Edits to a nanobody against a YCII-related domain-containing protein

Target, a YCII-related domain-containing protein (possibly a single domain of it): MSKFIVMYHARAPYMQMMQEMGATQEDMQAQMQAWMEWAGRCGDVLPEMGGPMVGNLKLTNAGSSASDRNVVGYSILEAENMAGAQAILEDHPHFKLDPSCEIEVHEVMNMPGQG

Starting nanobody, numbered sequentially along the chain: QVQLVESGGGLVQPGGSLRLSCAASGSEMDFDHFGWYRQAPGKQRELVAHIEANSNAMYADSVKGRFTISRDNAKNTVYLQMNSLKPEDTAVYYCNEITTIYSYIAWWGLFTKFSWGQGTQVTVSS

Predicted structure:
Amino acid sequence: MSKFIVMYHARAPYMQMMQEMGATQEDMQAQMQAWMEWAGRCGDVLPEMGGPMVGNLKLTNAGSSASDRNVVGYSILEAENMAGAQAILEDHPHFKLDPSCEIEVHEVMNMPGQG
Amino acid sequence: QVQLVESGGGLVQPGGSLRLSCAASGSEMDFDHFGWYRQAPGKQRELVAHIEANSNAMYADSVKGRFTISRDNAKNTVYLQMNSLKPEDTAVYYCNEITTIYSYIAWWGLFTKFSWGQGTQVTVSS
Repeated sequence: MSKFIVMYHARAPYMQMMQEMGATQEDMQAQMQAWMEWAGRCGDVLPEMGGPMVGNLKLTNAGSSASDRNVVGYSILEAENMAGAQAILEDHPHFKLDPSCEIEVHEVMNMPGQG
Repeated sequence: QVQLVESGGGLVQPGGSLRLSCAASGSEMDFDHFGWYRQAPGKQRELVAHIEANSNAMYADSVKGRFTISRDNAKNTVYLQMNSLKPEDTAVYYCNEITTIYSYIAWWGLFTKFSWGQGTQVTVSS
């Protein structure tokens, strides 16, 4: 089993997108239920459901600036390999919110010398 | 640290009733959403019911009208009243606490703590 960092991309933070769409209380409850259903399907392979993120700071040796990565949330998954992680993320509620919504997945390697 | 203790499971005949309890404790509990899930052998864990801090509840279609989720905030306890039980309700039932912290949008976005209880077995058979 490996850990996978799941990054949720979108054009704007979730709160902003929901406000722009005029989301009702029922819309917000439906989104929560969809995420809880996904978490159930993951069972024990979702050690960290994560959360929404704001802020987009990029730091370099030359200074700081706003990041253009558009990362708006994250999760941590466990799977045997990338194909397994991809299968867990099929039909994910993030894809259904807005056409800009994308998921980026990175495998965490447990190499010799790690603690 | 948040601890979840499920109880109230057991063996019951079809048509019977059980009441499950989930006692939540811990110095870091700042959470206002609880869910009940179940997992039958060989199946994925599925959401059964969910209750918000304002006591709004949601139910899976398979249990609507038969199950009622409720909370007692004074006791930090969530209940699942299960009536008209069927053999297909046989499963290990898990309580889950989901932390949400945001101003007025009580959806997904702040599930920063997601923890399972150890589960309680419910068996419905004649």

All structures and effects described here come from computation, and none was measured by experiment.

1. In the G109E variant, predicted recognition of the target is poorer than in the starting design, which remains the incumbent (the best design so far). The edit puts an acidic side chain on a flexible CDR3 position. Neither design docks reliably, so contacts cannot explain the difference.

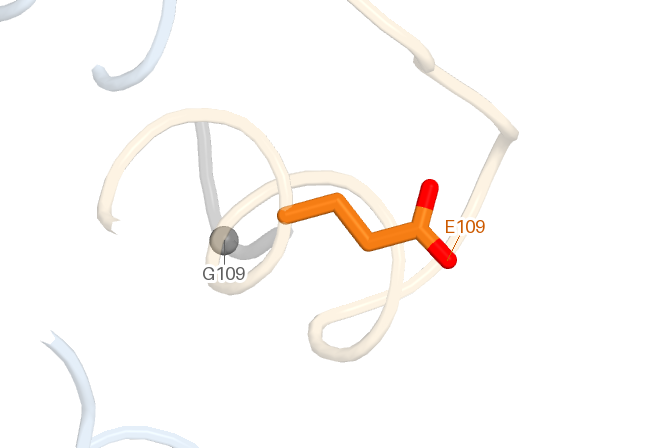
G109E, with no target residue near enough to draw; close-ups show old side chains in gray, new ones in orange and target residues in blue. Throughout, dashed lines are the polar contacts of just the one model drawn; some don't hold up in repeat predictions, and the text doesn't count them.

2. Once T100F, G109S and F111P are made in CDR3, binding is expected to increase, and this variant becomes the incumbent. A defined pose emerges: F100 rests against target M32, S109 grazes target P52, and P111 lies lightly against target G50 and Y74. An aromatic ring suits methionine's pliable, apolar side chain, and proline may stiffen the loop, but no edit can be credited alone.

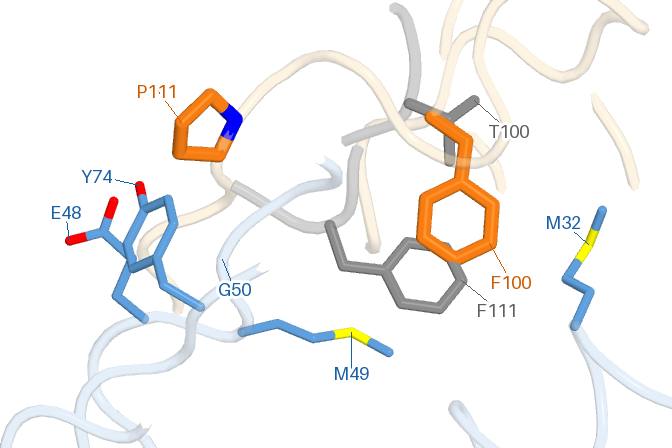
F111P and T100F beside target M32, E48, M49, G50 and Y74.

3. The I98F variant is predicted to bind more strongly than the incumbent, and replaces it. In CDR3, I98 contacts target M36 and M49, whereas F98 also reaches A39. The larger ring probably fills more of this apolar patch between helix and strand, outweighing a lost contact between binder M58 and target Q33.

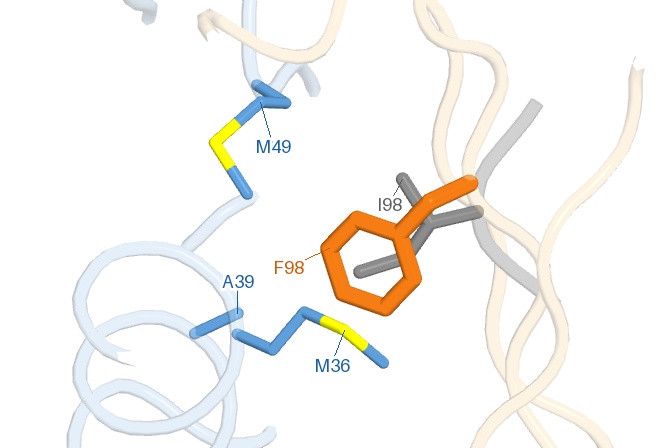
I98F with target M36, A39 and M49.

4. As a result of F98G and F100L, much predicted affinity is lost, and the incumbent stands. The rings that covered target M32, M36, A39 and M49 are gone, and the variant has no dependable pose. Glycine leaves nothing to fill the patch at 98, a plausible cause, although the edits are not separated here.

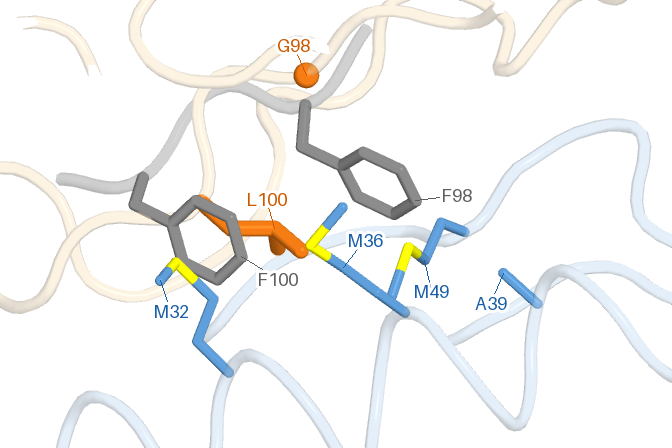
F98G and F100L with target M32, M36, A39 and M49.

5. The complex formed by the binder bearing G35L and F98D is predicted to be far looser than the incumbent's, and the pair is discarded. G35 in CDR1 only skims target M36 in the incumbent, and the variant cannot be placed with confidence. Aspartate would bury a charge among the methionines that F98 covers, and leucine may add crowding.

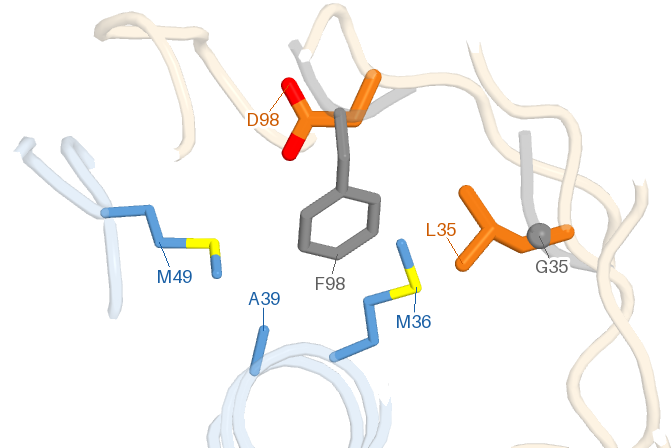
F98D and G35L with target M36, A39 and M49.

6. Applied to the incumbent, F98Y strongly disfavors predicted binding and is not kept. Tyrosine still meets target M36 and M49 but loses A39. The only chemical difference is a hydroxyl, which suggests that the site has neither room nor a hydrogen-bond partner for it.

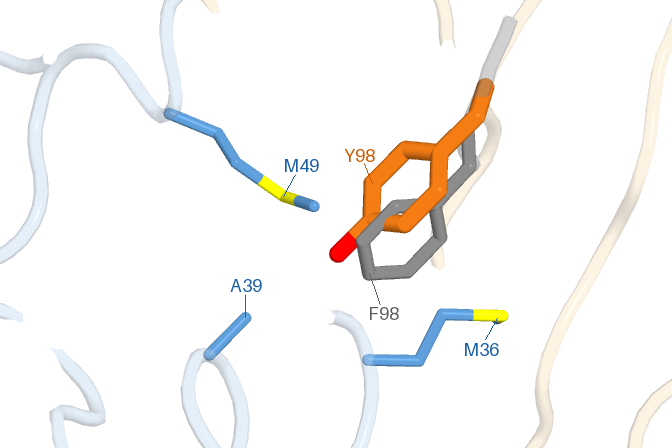
F98Y with target M36, A39 and M49.

7. In the variant carrying F100P, P111E and F114I, modelled recognition is much poorer, and the incumbent is retained. In its model, these CDR3 residues all make apolar contacts: F100 with target M32, P111 with W35 and M49, and F114 with A39, L46 and M49. The variant has no reliable pose. Lost rings, a new charge or a reshaped backbone could each be responsible.

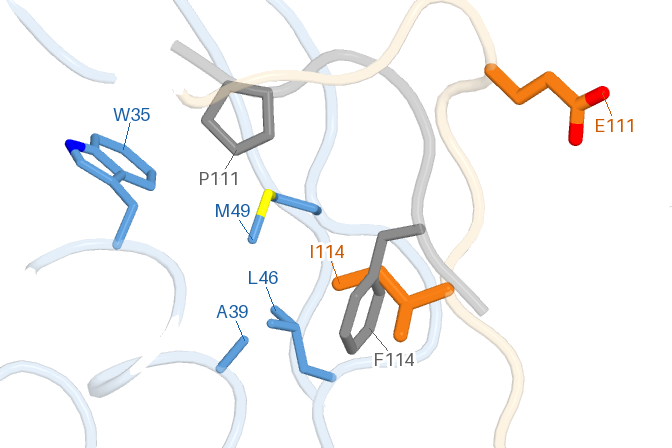
F114I and P111E with target W35, A39, L46 and M49.

8. With S109G, binding is expected to stay about level, so the incumbent keeps its serine. S109 leans on target Q31 in this comparison, while glycine makes no lasting contact. The serine thus appears dispensable, which points to T100F, F111P or both as the source of the gain in variant 2.

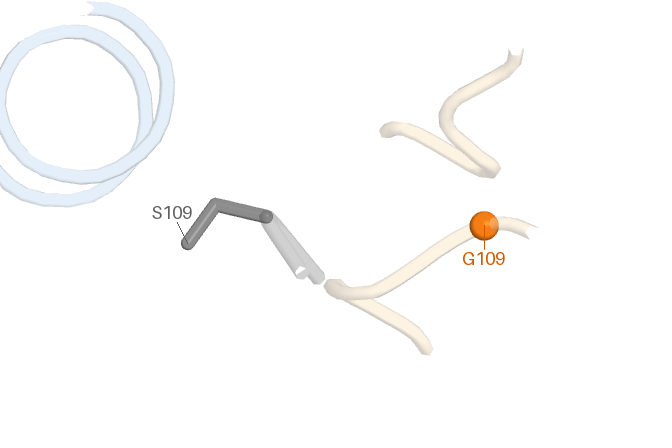
S109G, with no target residue near enough to draw.

9. The variant with F98N and F114K is expected to bind far more weakly than the incumbent, and is set aside. Both rings contact target A39 and M49, with F98 also on M36 and F114 on L46. With an amide and a charged amine in their place, no trustworthy pose remains, consistent with a surface that prefers apolar partners.

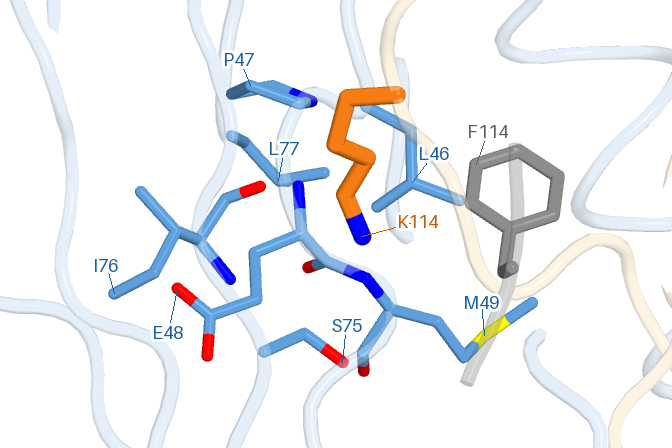
F114K beside target L46, P47, E48, M49, S75, I76 and L77.

10. As a result of W107Q, predicted affinity is gained, and the variant becomes the incumbent. W107 in CDR3 lies against target M28, whereas glutamine has no persistent contact. The contacts do not explain the gain; a smaller, polar residue may let the loop settle more favorably.

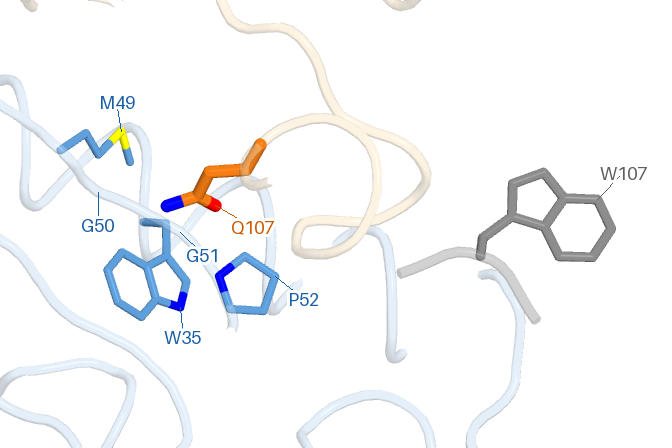
W107Q with target W35, M49, G50, G51 and P52.

11. The modelled complex of the binder bearing G35N, F100L and Y102I is likely looser, leaving the incumbent in place. N35 grazes target M36 as glycine did, and L100 still contacts M32, but I102 in CDR3 gives up tyrosine's faint contact with M28. Binder F98 also loses target A39, and F114 loses L46. The edits together seem to unsettle neighboring apolar packing.

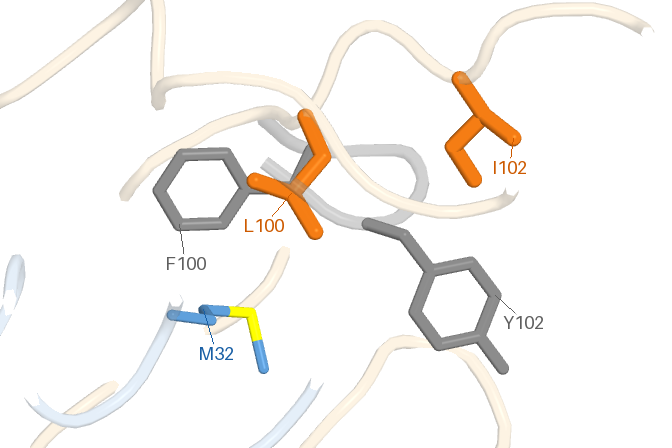
Y102I and F100L with target M32.

12. Applied to the incumbent, E52F is predicted to disfavor binding sharply and is dropped. E52 in CDR2 hydrogen-bonds to target Q29; phenylalanine contacts Q29 and M32 but cannot make that bond. Binder R45 gains a backbone hydrogen bond with target R41 and M58 meets Q33, while F114 leaves L46. The binder seems to shift, with the new contacts failing to replace a polar anchor.

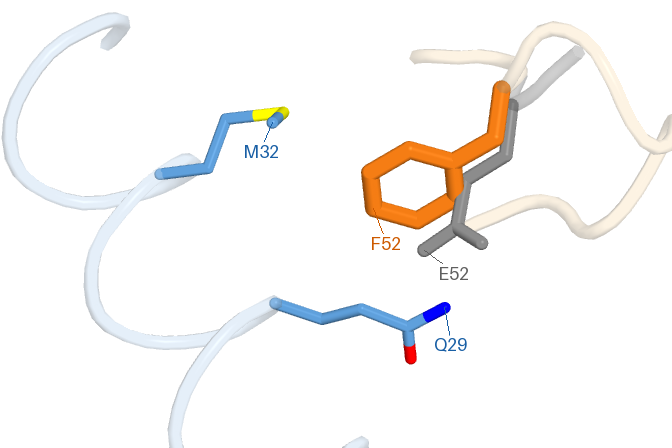
E52F with target Q29 and M32.

13. In the F98S variant, computed recognition is far poorer, and the incumbent stays. Serine holds none of the ring's contacts with target M36, A39 and M49. Binder Y37 also loses target M36, and F114 loses L46. Because this edit is made alone, it suggests that F98 helps seat the surrounding interface.

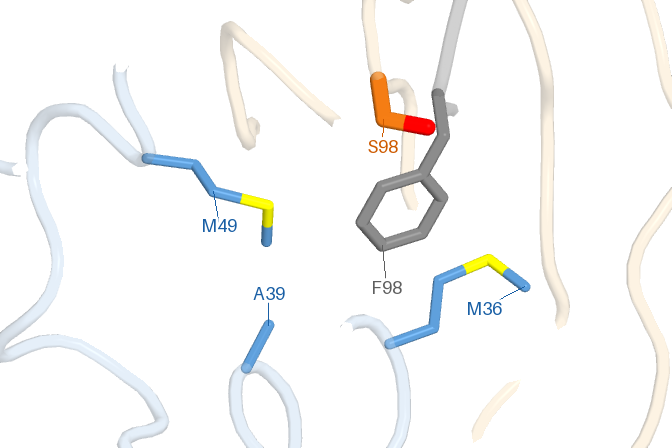
F98S with target M36, A39 and M49.

14. Once F34M and Q107Y are introduced, binding is expected to decrease, and neither is carried forward. M34 in CDR1 loses phenylalanine's marginal contact with target M36, while Y107 gains contacts with target Q19 and M28. As with tryptophan, an aromatic residue at 107 reaches M28 without evident benefit, though F34M could also account for the decline.

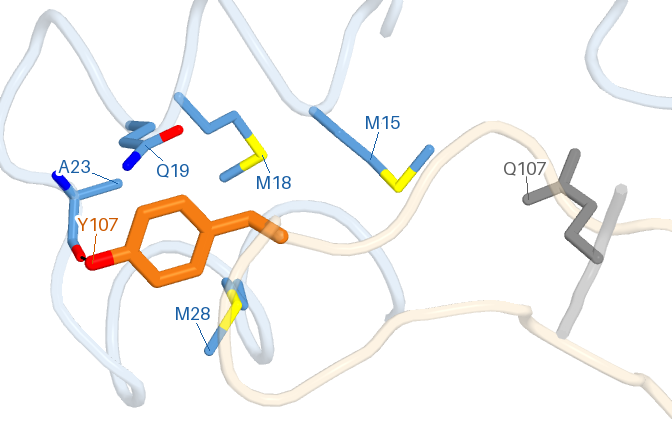
Q107Y with target M15, M18, Q19, A23 and M28.

15. The F98Y variant, now made with Q107 present, is predicted to bind much more weakly than the incumbent, which is unchanged. Tyrosine again keeps target M36 and M49 and loses A39. The repeat supports the inference that the hydroxyl fits poorly here.

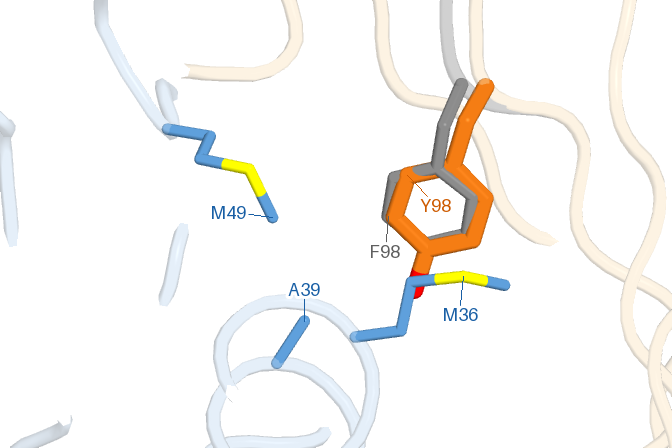
F98Y in the Q107 background, with target M36, A39 and M49.

16. As a result of L110H and F114L, predicted affinity is gained, giving a new incumbent. Neither residue at CDR3 position 110 contacts the target consistently. L114 keeps target L46 and the backbone hydrogen bond to P47, and exchanges A39 for M49. Binder H50 gains a hydrogen bond to target Q33, F100 reaches M49, and T112 pairs its backbone with that of M49. Leucine may let CDR3 lie closer along the target strand, but its effect is not isolated from L110H.

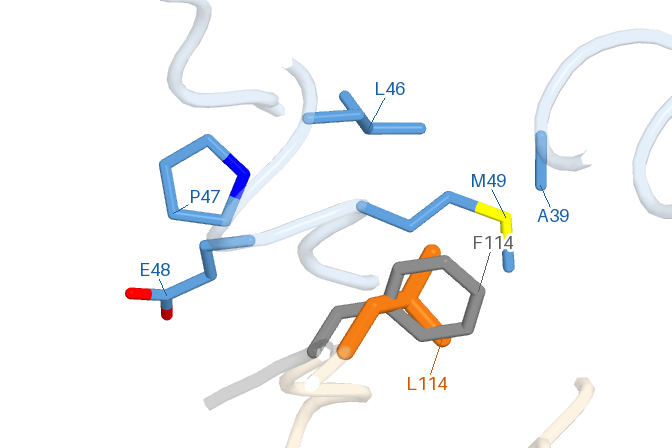
F114L with target A39, L46, P47, E48 and M49.

17. The modelled complex of the binder bearing F98P is likely looser, so the incumbent keeps F98. Proline preserves the contacts with target M36, A39 and M49, but binder F100 moves from target M32 and M36 to Y8, Y14 and G50, and T112 loses its packing against M49. Proline's constrained backbone probably redirects the loop.

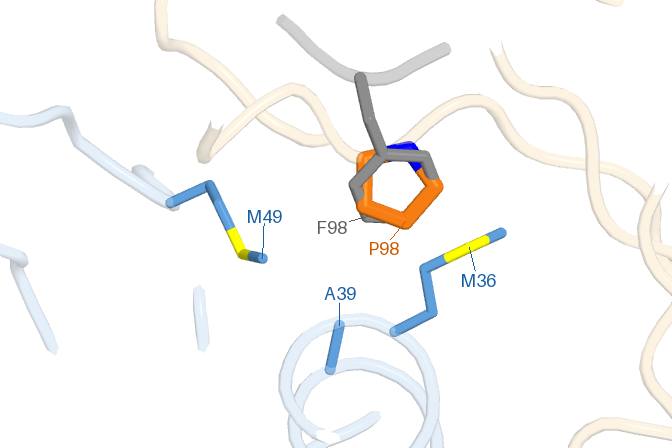
F98P with target M36, A39 and M49.

18. Applied to the incumbent, M58L is predicted to be roughly binding-neutral and is not adopted. Methionine and leucine at this CDR2 position both rest against target Q29, so either medium-sized apolar side chain appears adequate.

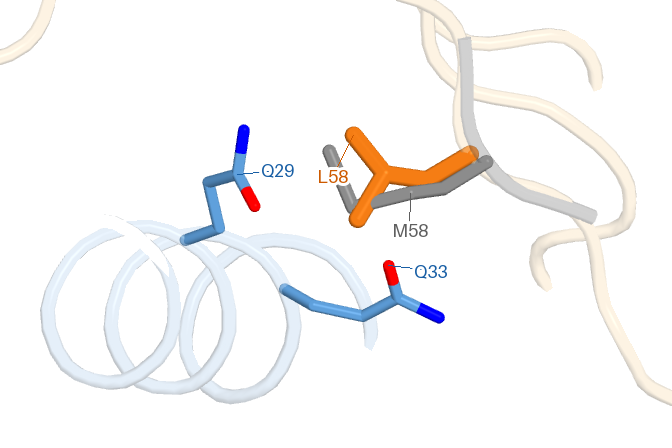
M58L with target Q29 and Q33.

The best design overall is variant 16, carrying I98F, T100F, W107Q, G109S, L110H, F111P and F114L. It is predicted to bind far better than the starting nanobody, with moderate confidence in the modelled interface.

Final sequence: QVQLVESGGGLVQPGGSLRLSCAASGSEMDFDHFGWYRQAPGKQRELVAHIEANSNAMYADSVKGRFTISRDNAKNTVYLQMNSLKPEDTAVYYCNEFTFIYSYIAQWSHPTKLSWGQGTQVTVSS

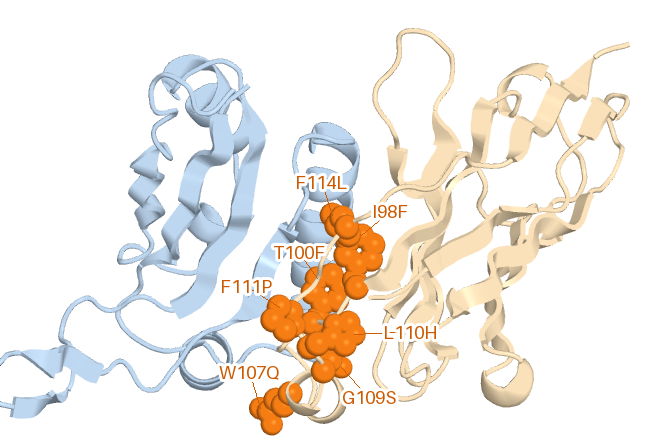
The final complex, with the target in pale blue, the binder in pale orange and side chains that differ from the start as orange spheres.

For this target, the predictions favor apolar coverage of the surface formed by M32, M36, A39, L46 and M49. Phenylalanine is preferred at binder position 98, where it spans target M36, A39 and M49. Binder F100 covers the methionines beside it and L114 covers target L46 and M49, although both were introduced only alongside other edits. Binder P111 rests on target G50 and Y74, while T112 and L114 form backbone hydrogen bonds along target P47 to G50.

Around this core, the models favor polar partners: binder E52 for target Q29, H50 for Q33 and R45 for a salt bridge with D44. The framework residues Y37 and W116 hydrogen-bond to the target backbone at M36 and G43, respectively. Of these polar positions, only 52 was varied. Glutamine is preferred to tryptophan at binder position 107, while 58 and 109 tolerate the modest changes tried.

The predictions argue against small, polar or charged residues at binder position 98, including the hydroxyl of tyrosine, and against proline there. They also argue against trading the hydrogen bond of E52 for aromatic bulk, or assuming that an added contact always raises predicted affinity.